Q: The target is a cyclic nucleotide-binding domain-containing protein from Syntrophobacteraceae.

Target sequence: MIHSEELRQSPFLADFTESDIAHLAQIALPTRWRPGEAIFSARSPAKYLYILKSGSILLCFPNGRSFVVREPGQLLGWSSLVSPFHYTATGLCLTESTLFQFPNSELYKLFQMDAGLGQRVMQKIAAIMQERKPYRTREIRA

Starting minibinder: KKKKLTLKEFMELMEKLYKEHEKGNLEEIYKIVKKEFGDNDEFEKIFKKFEKDFDDDDNELGFYEFQFELFLLYLSQ

This is the structural model for those sequences.
Amino acid sequence: MIHSEELRQSPFLADFTESDIAHLAQIALPTRWRPGEAIFSARSPAKYLYILKSGSILLCFPNGRSFVVREPGQLLGWSSLVSPFHYTATGLCLTESTLFQFPNSELYKLFQMDAGLGQRVMQKIAAIMQERKPYRTREIRA
Amino acid sequence: KKKKLTLKEFMELMEKLYKEHEKGNLEEIYKIVKKEFGDNDEFEKIFKKFEKDFDDDDNELGFYEFQFELFLLYLSQ
């Protein structure tokens, strides 16, 4: 668990209620990673969702596409919430990075307790997917 | 009369959809999701969006987007 203040500082969570933040903070695990470490690998089992606290993460896709996530509060590993629960990319730390780790089993318990929290999380994921649509980026990248 | 799925049942439904997606069984996916979500006004729109992307050889993300849209429908009920 972490203090709610650490999550509250994330702009990604600005529309979440104080209760949402407190519940997320209770299940969040702080993690620290060195440059060059893989937080997760493409096609491996996805048990964790992450929120970036600090650092820079390169997301590498099997099709050769990549991009950098460096904004504090950004979500990584949303594939942990849906079938087949396999990461779609490899997340490599470019710099020393700290992330909040959320076990998907604990997130589901929260969603069962509070559907509104679940809706807000899913809406944020949908927005991220739309803004960084890898399918459109793949078409344009050539 | 029709009972809303529990979250566990919803997750089991998503796993079944994944298995049909691996087989390329778009018609079976439609039957499964229409049974559970066919009464929702947004369902046909969500399914048509997924259908447009179904045969794209690069588009694993289309299926993930579909699952998150179904998740939103599930949670909104």

A: All structures and binding outcomes here are computer predictions, not measurements.

Q: True or false: the binder mutant Phe68Gln is predicted to bind less tightly than the starting design.

A: True, far less tightly. Phe68, on the binder's fourth helix, rests against the target's Trp78, Leu81, Val82, Met122, Ile125 and Met129. The mutant has no reliable pose, probably because a polar amide suits this greasy patch poorly.

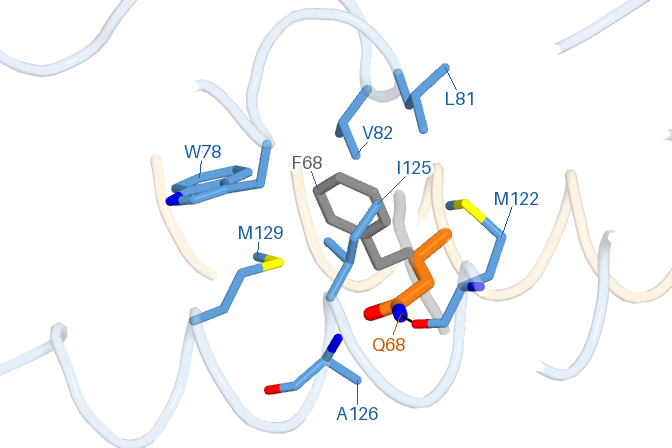
Phe68Gln near target Trp78, Met122 and Met129, with the old side chain gray, the new one orange and target residues blue. The close-ups each come from a single predicted structure, whose polar contacts are dashed; a bond that most other predictions lack is treated as absent in the text.

Q: Is the binder expected to attach better after Tyr18Lys?

A: No, much less well. Tyr18, on the first helix, lies against the target's Ser83 and Pro84, while the lysine mutant cannot be placed with confidence. A flexible, charged chain may be a poor substitute for a ring against proline.

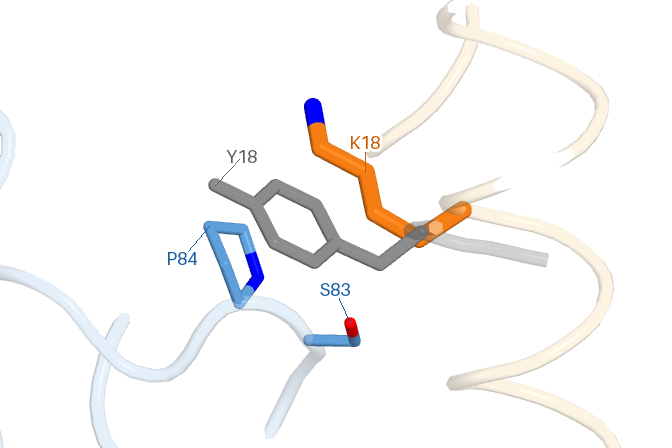
Tyr18Lys beside target Ser83 and Pro84.

Q: How does Leu61Phe with Phe68Ala stack up on predicted binding?

A: Ahead, so this mutant becomes the incumbent, the best design so far. Leu61 only grazes the target's Met129, whereas Phe61 reaches Trp78, Met129, Lys133 and Arg136. Ala68 retains just Met129. The binder also gains hydrogen bonds to target Ser83, and its Glu15 meets target Phe85. The new ring may compensate for the lost one, but neither mutation can be credited alone.

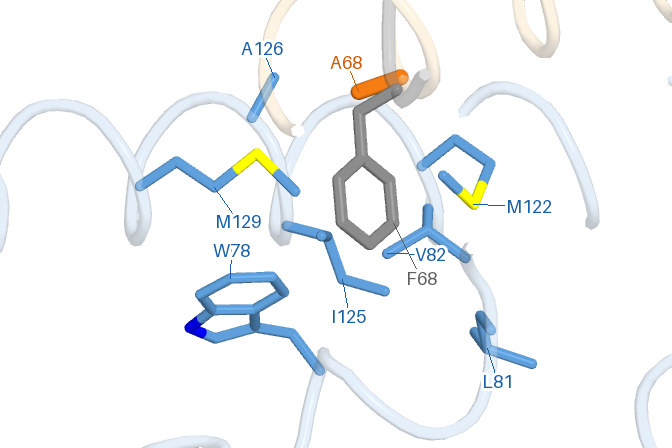
Phe68Ala near target Trp78, Met122 and Met129.

Q: Evaluate Tyr18Lys with Phe71Gln against the incumbent.

A: It probably underperforms badly. The binder gives up the ring against target Pro84 and another against target Tyr108, Phe111 and Met122, and no dependable pose emerges. Tyr18Lys is already damaging alone, so the cost of Phe71Gln is unclear.

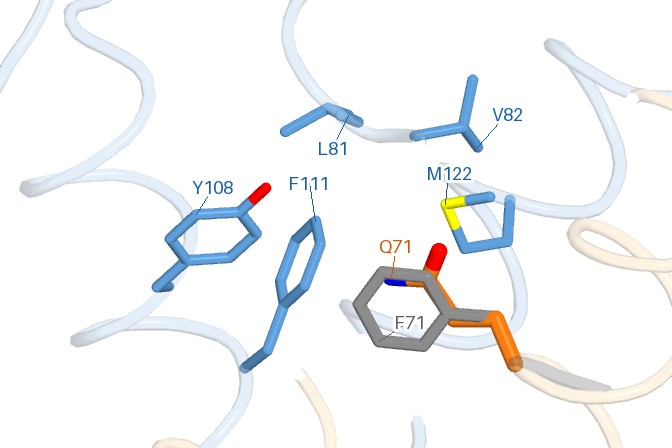
Phe71Gln, laid onto the earlier design's pose, near target Tyr108, Phe111 and Met122.

Q: True or false: Asp58Gly with Tyr64Ile weakens predicted binding.

A: True, greatly. Asp58, in a binder loop, forms a salt bridge with the target's Arg136, and Tyr64 covers the target's Trp78, Val82, Pro84 and Thr88. The mutant's placement is uncertain. Losing either the charge or the broad ring could be responsible.

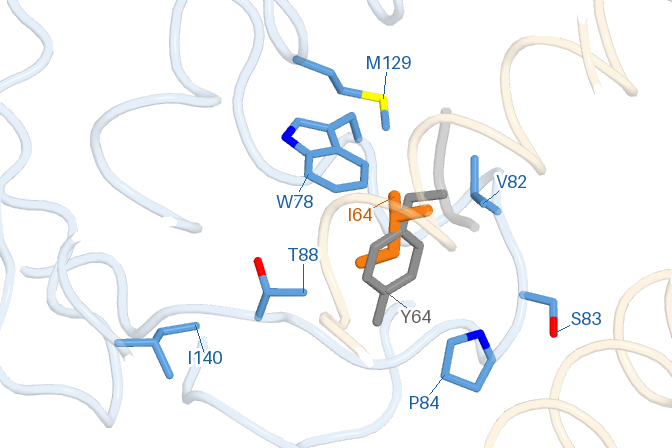
Tyr64Ile near target Trp78, Val82, Pro84 and Thr88.

Q: Does Leu7Tyr improve predicted attachment?

A: No, it makes it much worse. Both residues touch the target's Tyr108 and Gln112 from the first helix, so the contacts don't explain the drop. The bulkier ring may fit less comfortably.

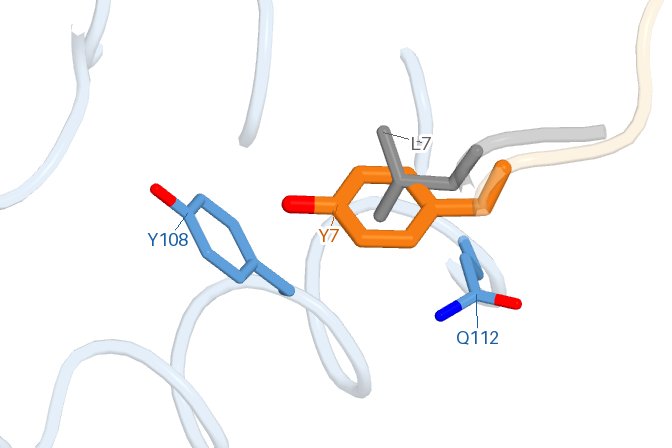
Leu7Tyr beside target Tyr108 and Gln112.

Q: Where does Met14Leu stand against the incumbent?

A: Ahead in predicted binding, and it is carried forward. Leu14 keeps the backbone hydrogen bond to target Ser83 but loses methionine's contact with Val82. Binder Asp58 gains a salt bridge to target Lys133, and binder Phe71 trades target Tyr108 for Leu81. The benefit may be indirect, through how the helices settle.

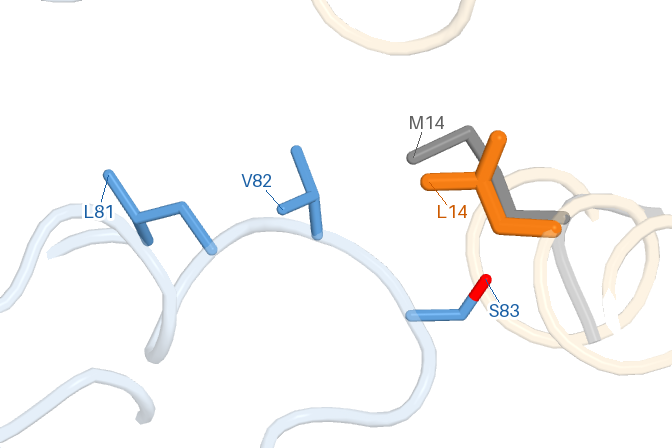
Met14Leu near target Leu81, Val82 and Ser83.

Q: Evaluate the effect of Leu72Val.

A: It probably matches the incumbent, which stays. Valine still meets the target's Gln119, Met122 and Gln123, suggesting that a smaller hydrophobic residue suffices. The salt bridge to target Lys133 passes from binder Asp58 to Asp53.

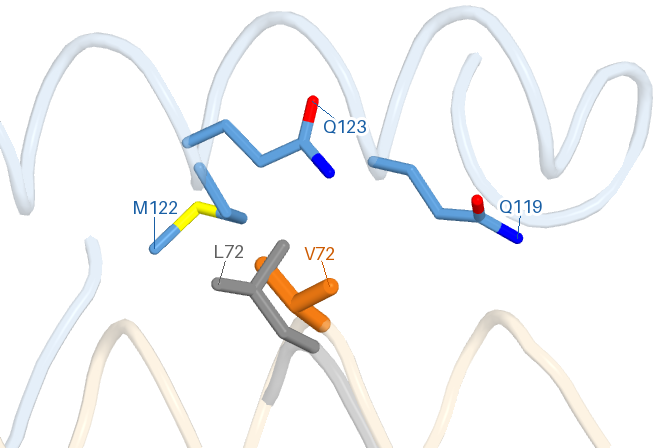
Leu72Val beside target Gln119, Met122 and Gln123.

Q: True or false: the Tyr64Met mutant is modelled as binding less tightly than the incumbent.

A: True, by a wide margin. Methionine retains the target's Trp78, Val82 and Thr88 but misses Pro84 and Met129, and the bridge to target Lys133 goes too. A broad ring seems to span this surface better than a slender chain.

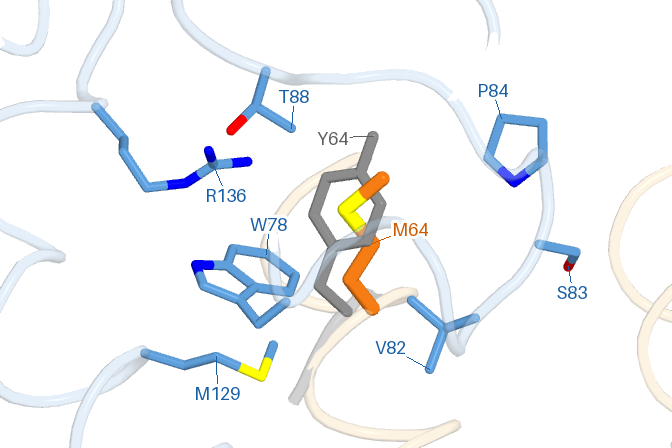
Tyr64Met near target Trp78, Pro84 and Met129.

Q: Should the binder attach better with Gln67Leu and Leu72Ala?

A: No, far less well in the prediction, with no trustworthy pose. Gln67 hydrogen-bonds to the target's Ser83, including its backbone, which leucine's side chain cannot do. Alanine also offers less surface to target Gln119, Met122 and Gln123. Either change could contribute.

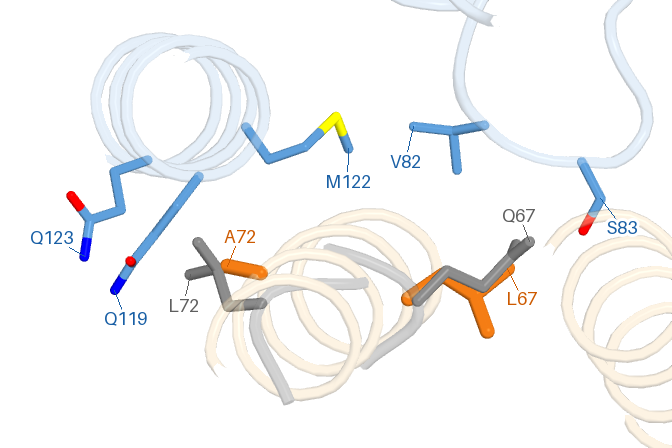
Gln67Leu and Leu72Ala near target Val82, Ser83, Gln119 and Met122.

Q: How does Leu75Phe compare on predicted binding?

A: Roughly level, so Leu75 stays. The ring keeps the target's Ala115, Gly118 and Gln119 and adds Phe111 and Met122. However, binder Phe71 loses target Phe111 and Leu81 while regaining Tyr108, and binder Gln67 loses a bond to target Ser83. Gains and losses may cancel.

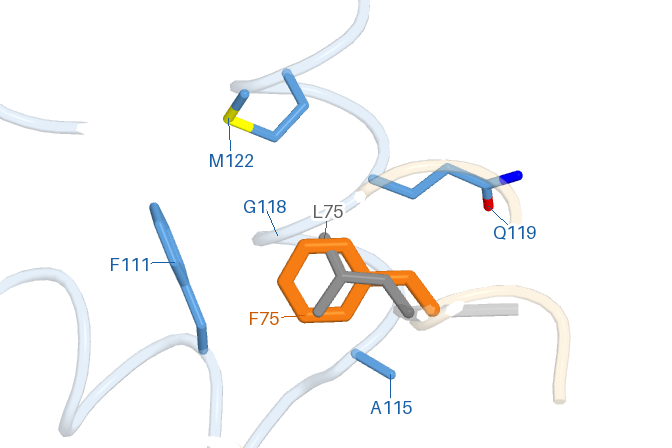
Leu75Phe near target Phe111, Ala115, Gln119 and Met122.

Q: Assess Asp56Glu against the incumbent.

A: It probably performs about the same and is not kept. This binder loop position makes no lasting target contact with either residue, and the charge is unchanged.

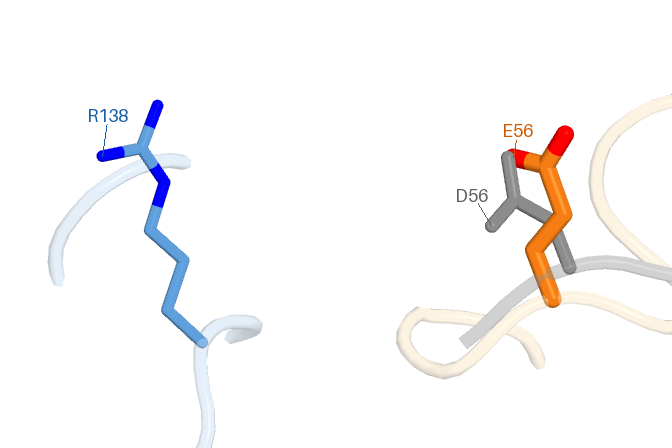
Asp56Glu with target Arg138.

Q: True or false: Tyr18Glu lowers predicted affinity.

A: True, sharply. Glutamate still touches the target's Pro84, but binder Leu14 loses its bond to target Ser83, and binder Glu15 and Tyr64 lose target Phe85 and Met129, respectively. With both charges faring badly here, the ring probably helps seat the binder on this target loop.

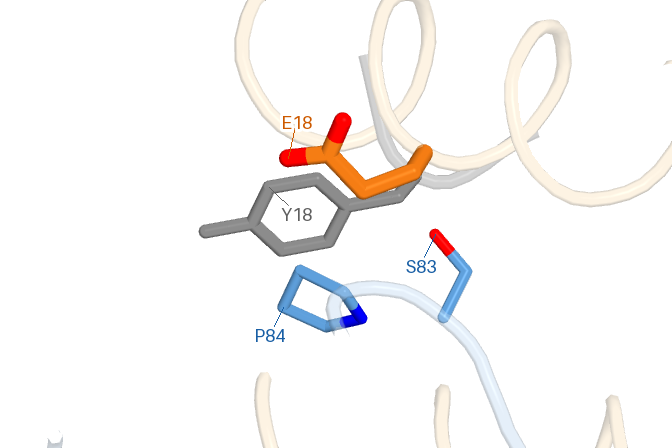
Tyr18Glu beside target Ser83 and Pro84.

Q: Is attachment predicted to improve after Glu15Arg with Leu72Phe?

A: No, it falls a long way. Arg15 still meets the target's Phe85, but Phe72 loses Met122 while keeping Gln119 and Gln123. Binder Gln67 also drops a bond to target Ser83. The charge reversal and the extra bulk cannot be separated as causes.

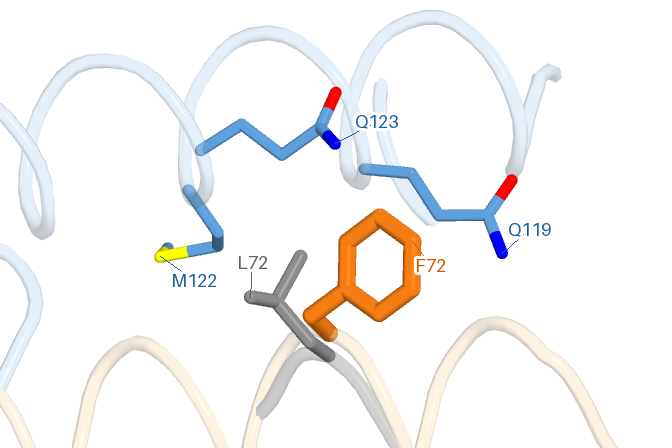
Leu72Phe beside target Gln119, Met122 and Gln123.

Q: How does Glu65Tyr stack up?

A: Ahead in the prediction, making it the new incumbent. Glu65 touches only the target's Met129, while tyrosine reaches Ala126, Met129 and Gln130. An uncharged ring plausibly covers this stretch of target helix better, even though binder Phe61 lets go of target Arg136 and binder Phe71 of target Leu81.

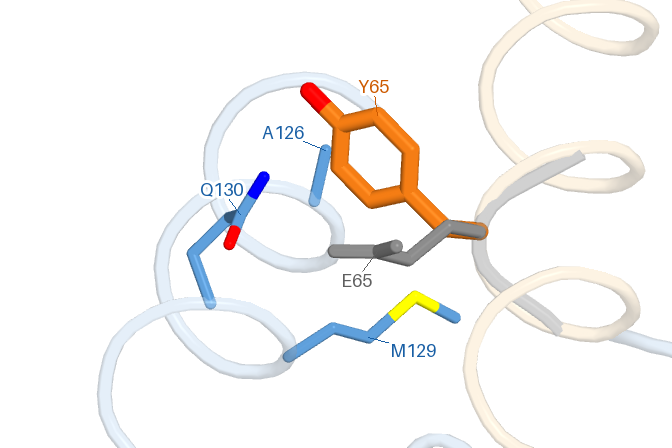
Glu65Tyr near target Ala126, Met129 and Gln130.

Q: Evaluate Leu7Phe with Gln67Leu.

A: It probably falls far short of the incumbent. Phe7 still meets the target's Tyr108 and Gln112, and Leu67 its Val82 and Ser83, but the hydrogen bonds from binder positions 67 and 14 to that serine disappear. Both mutations echo earlier setbacks, though neither is isolated here.

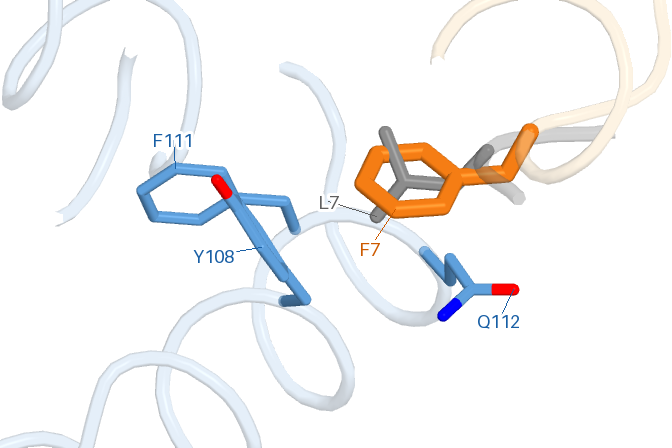
Leu7Phe near target Tyr108, Phe111 and Gln112.

Q: True or false: Leu14Ile with Glu15Gln is expected to bind less tightly.

A: True, much less. Position 14 loses its backbone bond to the target's Ser83, position 15 leaves Phe85, and both merely brush the serine. Isoleucine's branching near the backbone or the missing negative charge might unsettle the first helix against this loop.

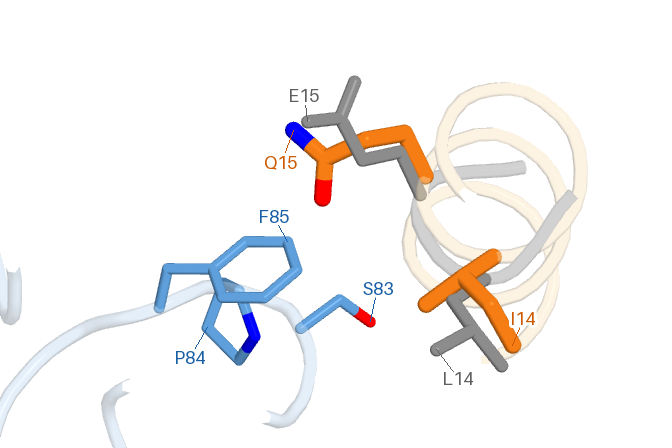
Leu14Ile and Glu15Gln beside target Ser83, Pro84 and Phe85.

Q: Does the binder attach better after Glu15Asp?

A: No, it is predicted to attach about as before, so Glu15 stays. Aspartate keeps the charge and the contact with target Phe85. It also hydrogen-bonds to target Ser83, perhaps offsetting the bond that binder Leu14 loses.

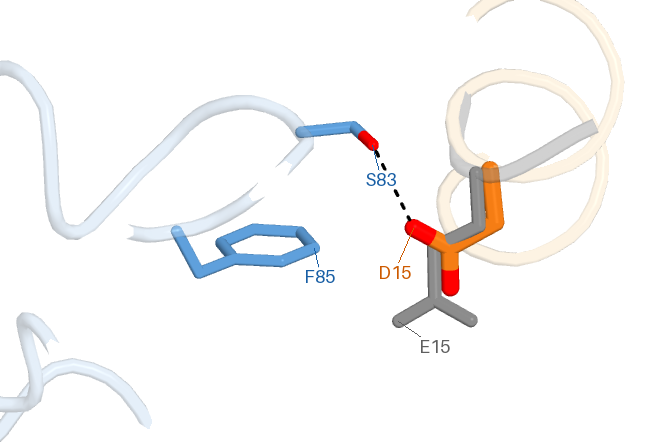
Glu15Asp beside target Ser83 and Phe85.

Q: Which design is best overall?

A: The one carrying Met14Leu, Leu61Phe, Glu65Tyr and Phe68Ala. It has a confidently modelled interface and is predicted to bind far better than the start.

Its sequence: KKKKLTLKEFMELLEKLYKEHEKGNLEEIYKIVKKEFGDNDEFEKIFKKFEKDFDDDDNEFGFYYFQAELFLLYLSQ

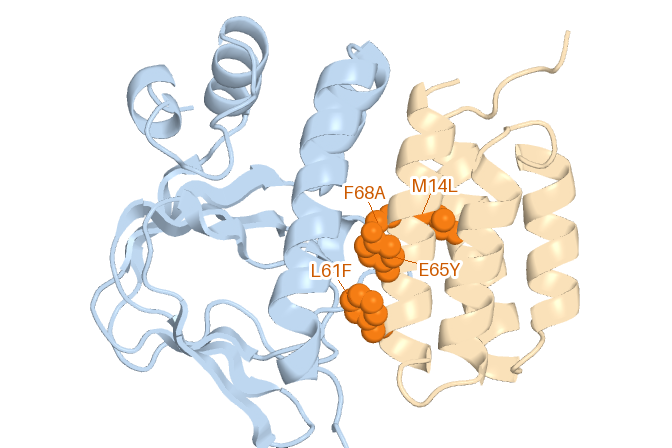
The final complex, with the target pale blue, the binder pale orange and side chains that differ from the start as orange spheres.

Q: What does this target want from a binder?

A: The predictions favor hydrophobic coverage of its helices, with hydrogen bonds to its Ser83 loop. On the binder's fourth helix, that means aromatic rings at 61 and 65 around target Met129, Tyr64 over target Trp78 and Pro84, and Gln67 bonding to the serine. Phe71 and a medium-sized aliphatic residue at 72 cover target Met122, while 75 accepts leucine or phenylalanine. Position 68 can be alanine, at least alongside Phe61.

On the first helix, they favor leucines at 7 and 14, an acidic residue at 15 and tyrosine at 18 against target Pro84.

They disfavor charge at 18, tyrosine at 7, methionine at 64 and glutamine in place of Phe68. Leucine at 67, a ring at 72 and loss of the acid at 15 also look risky, though that evidence comes only from double mutants.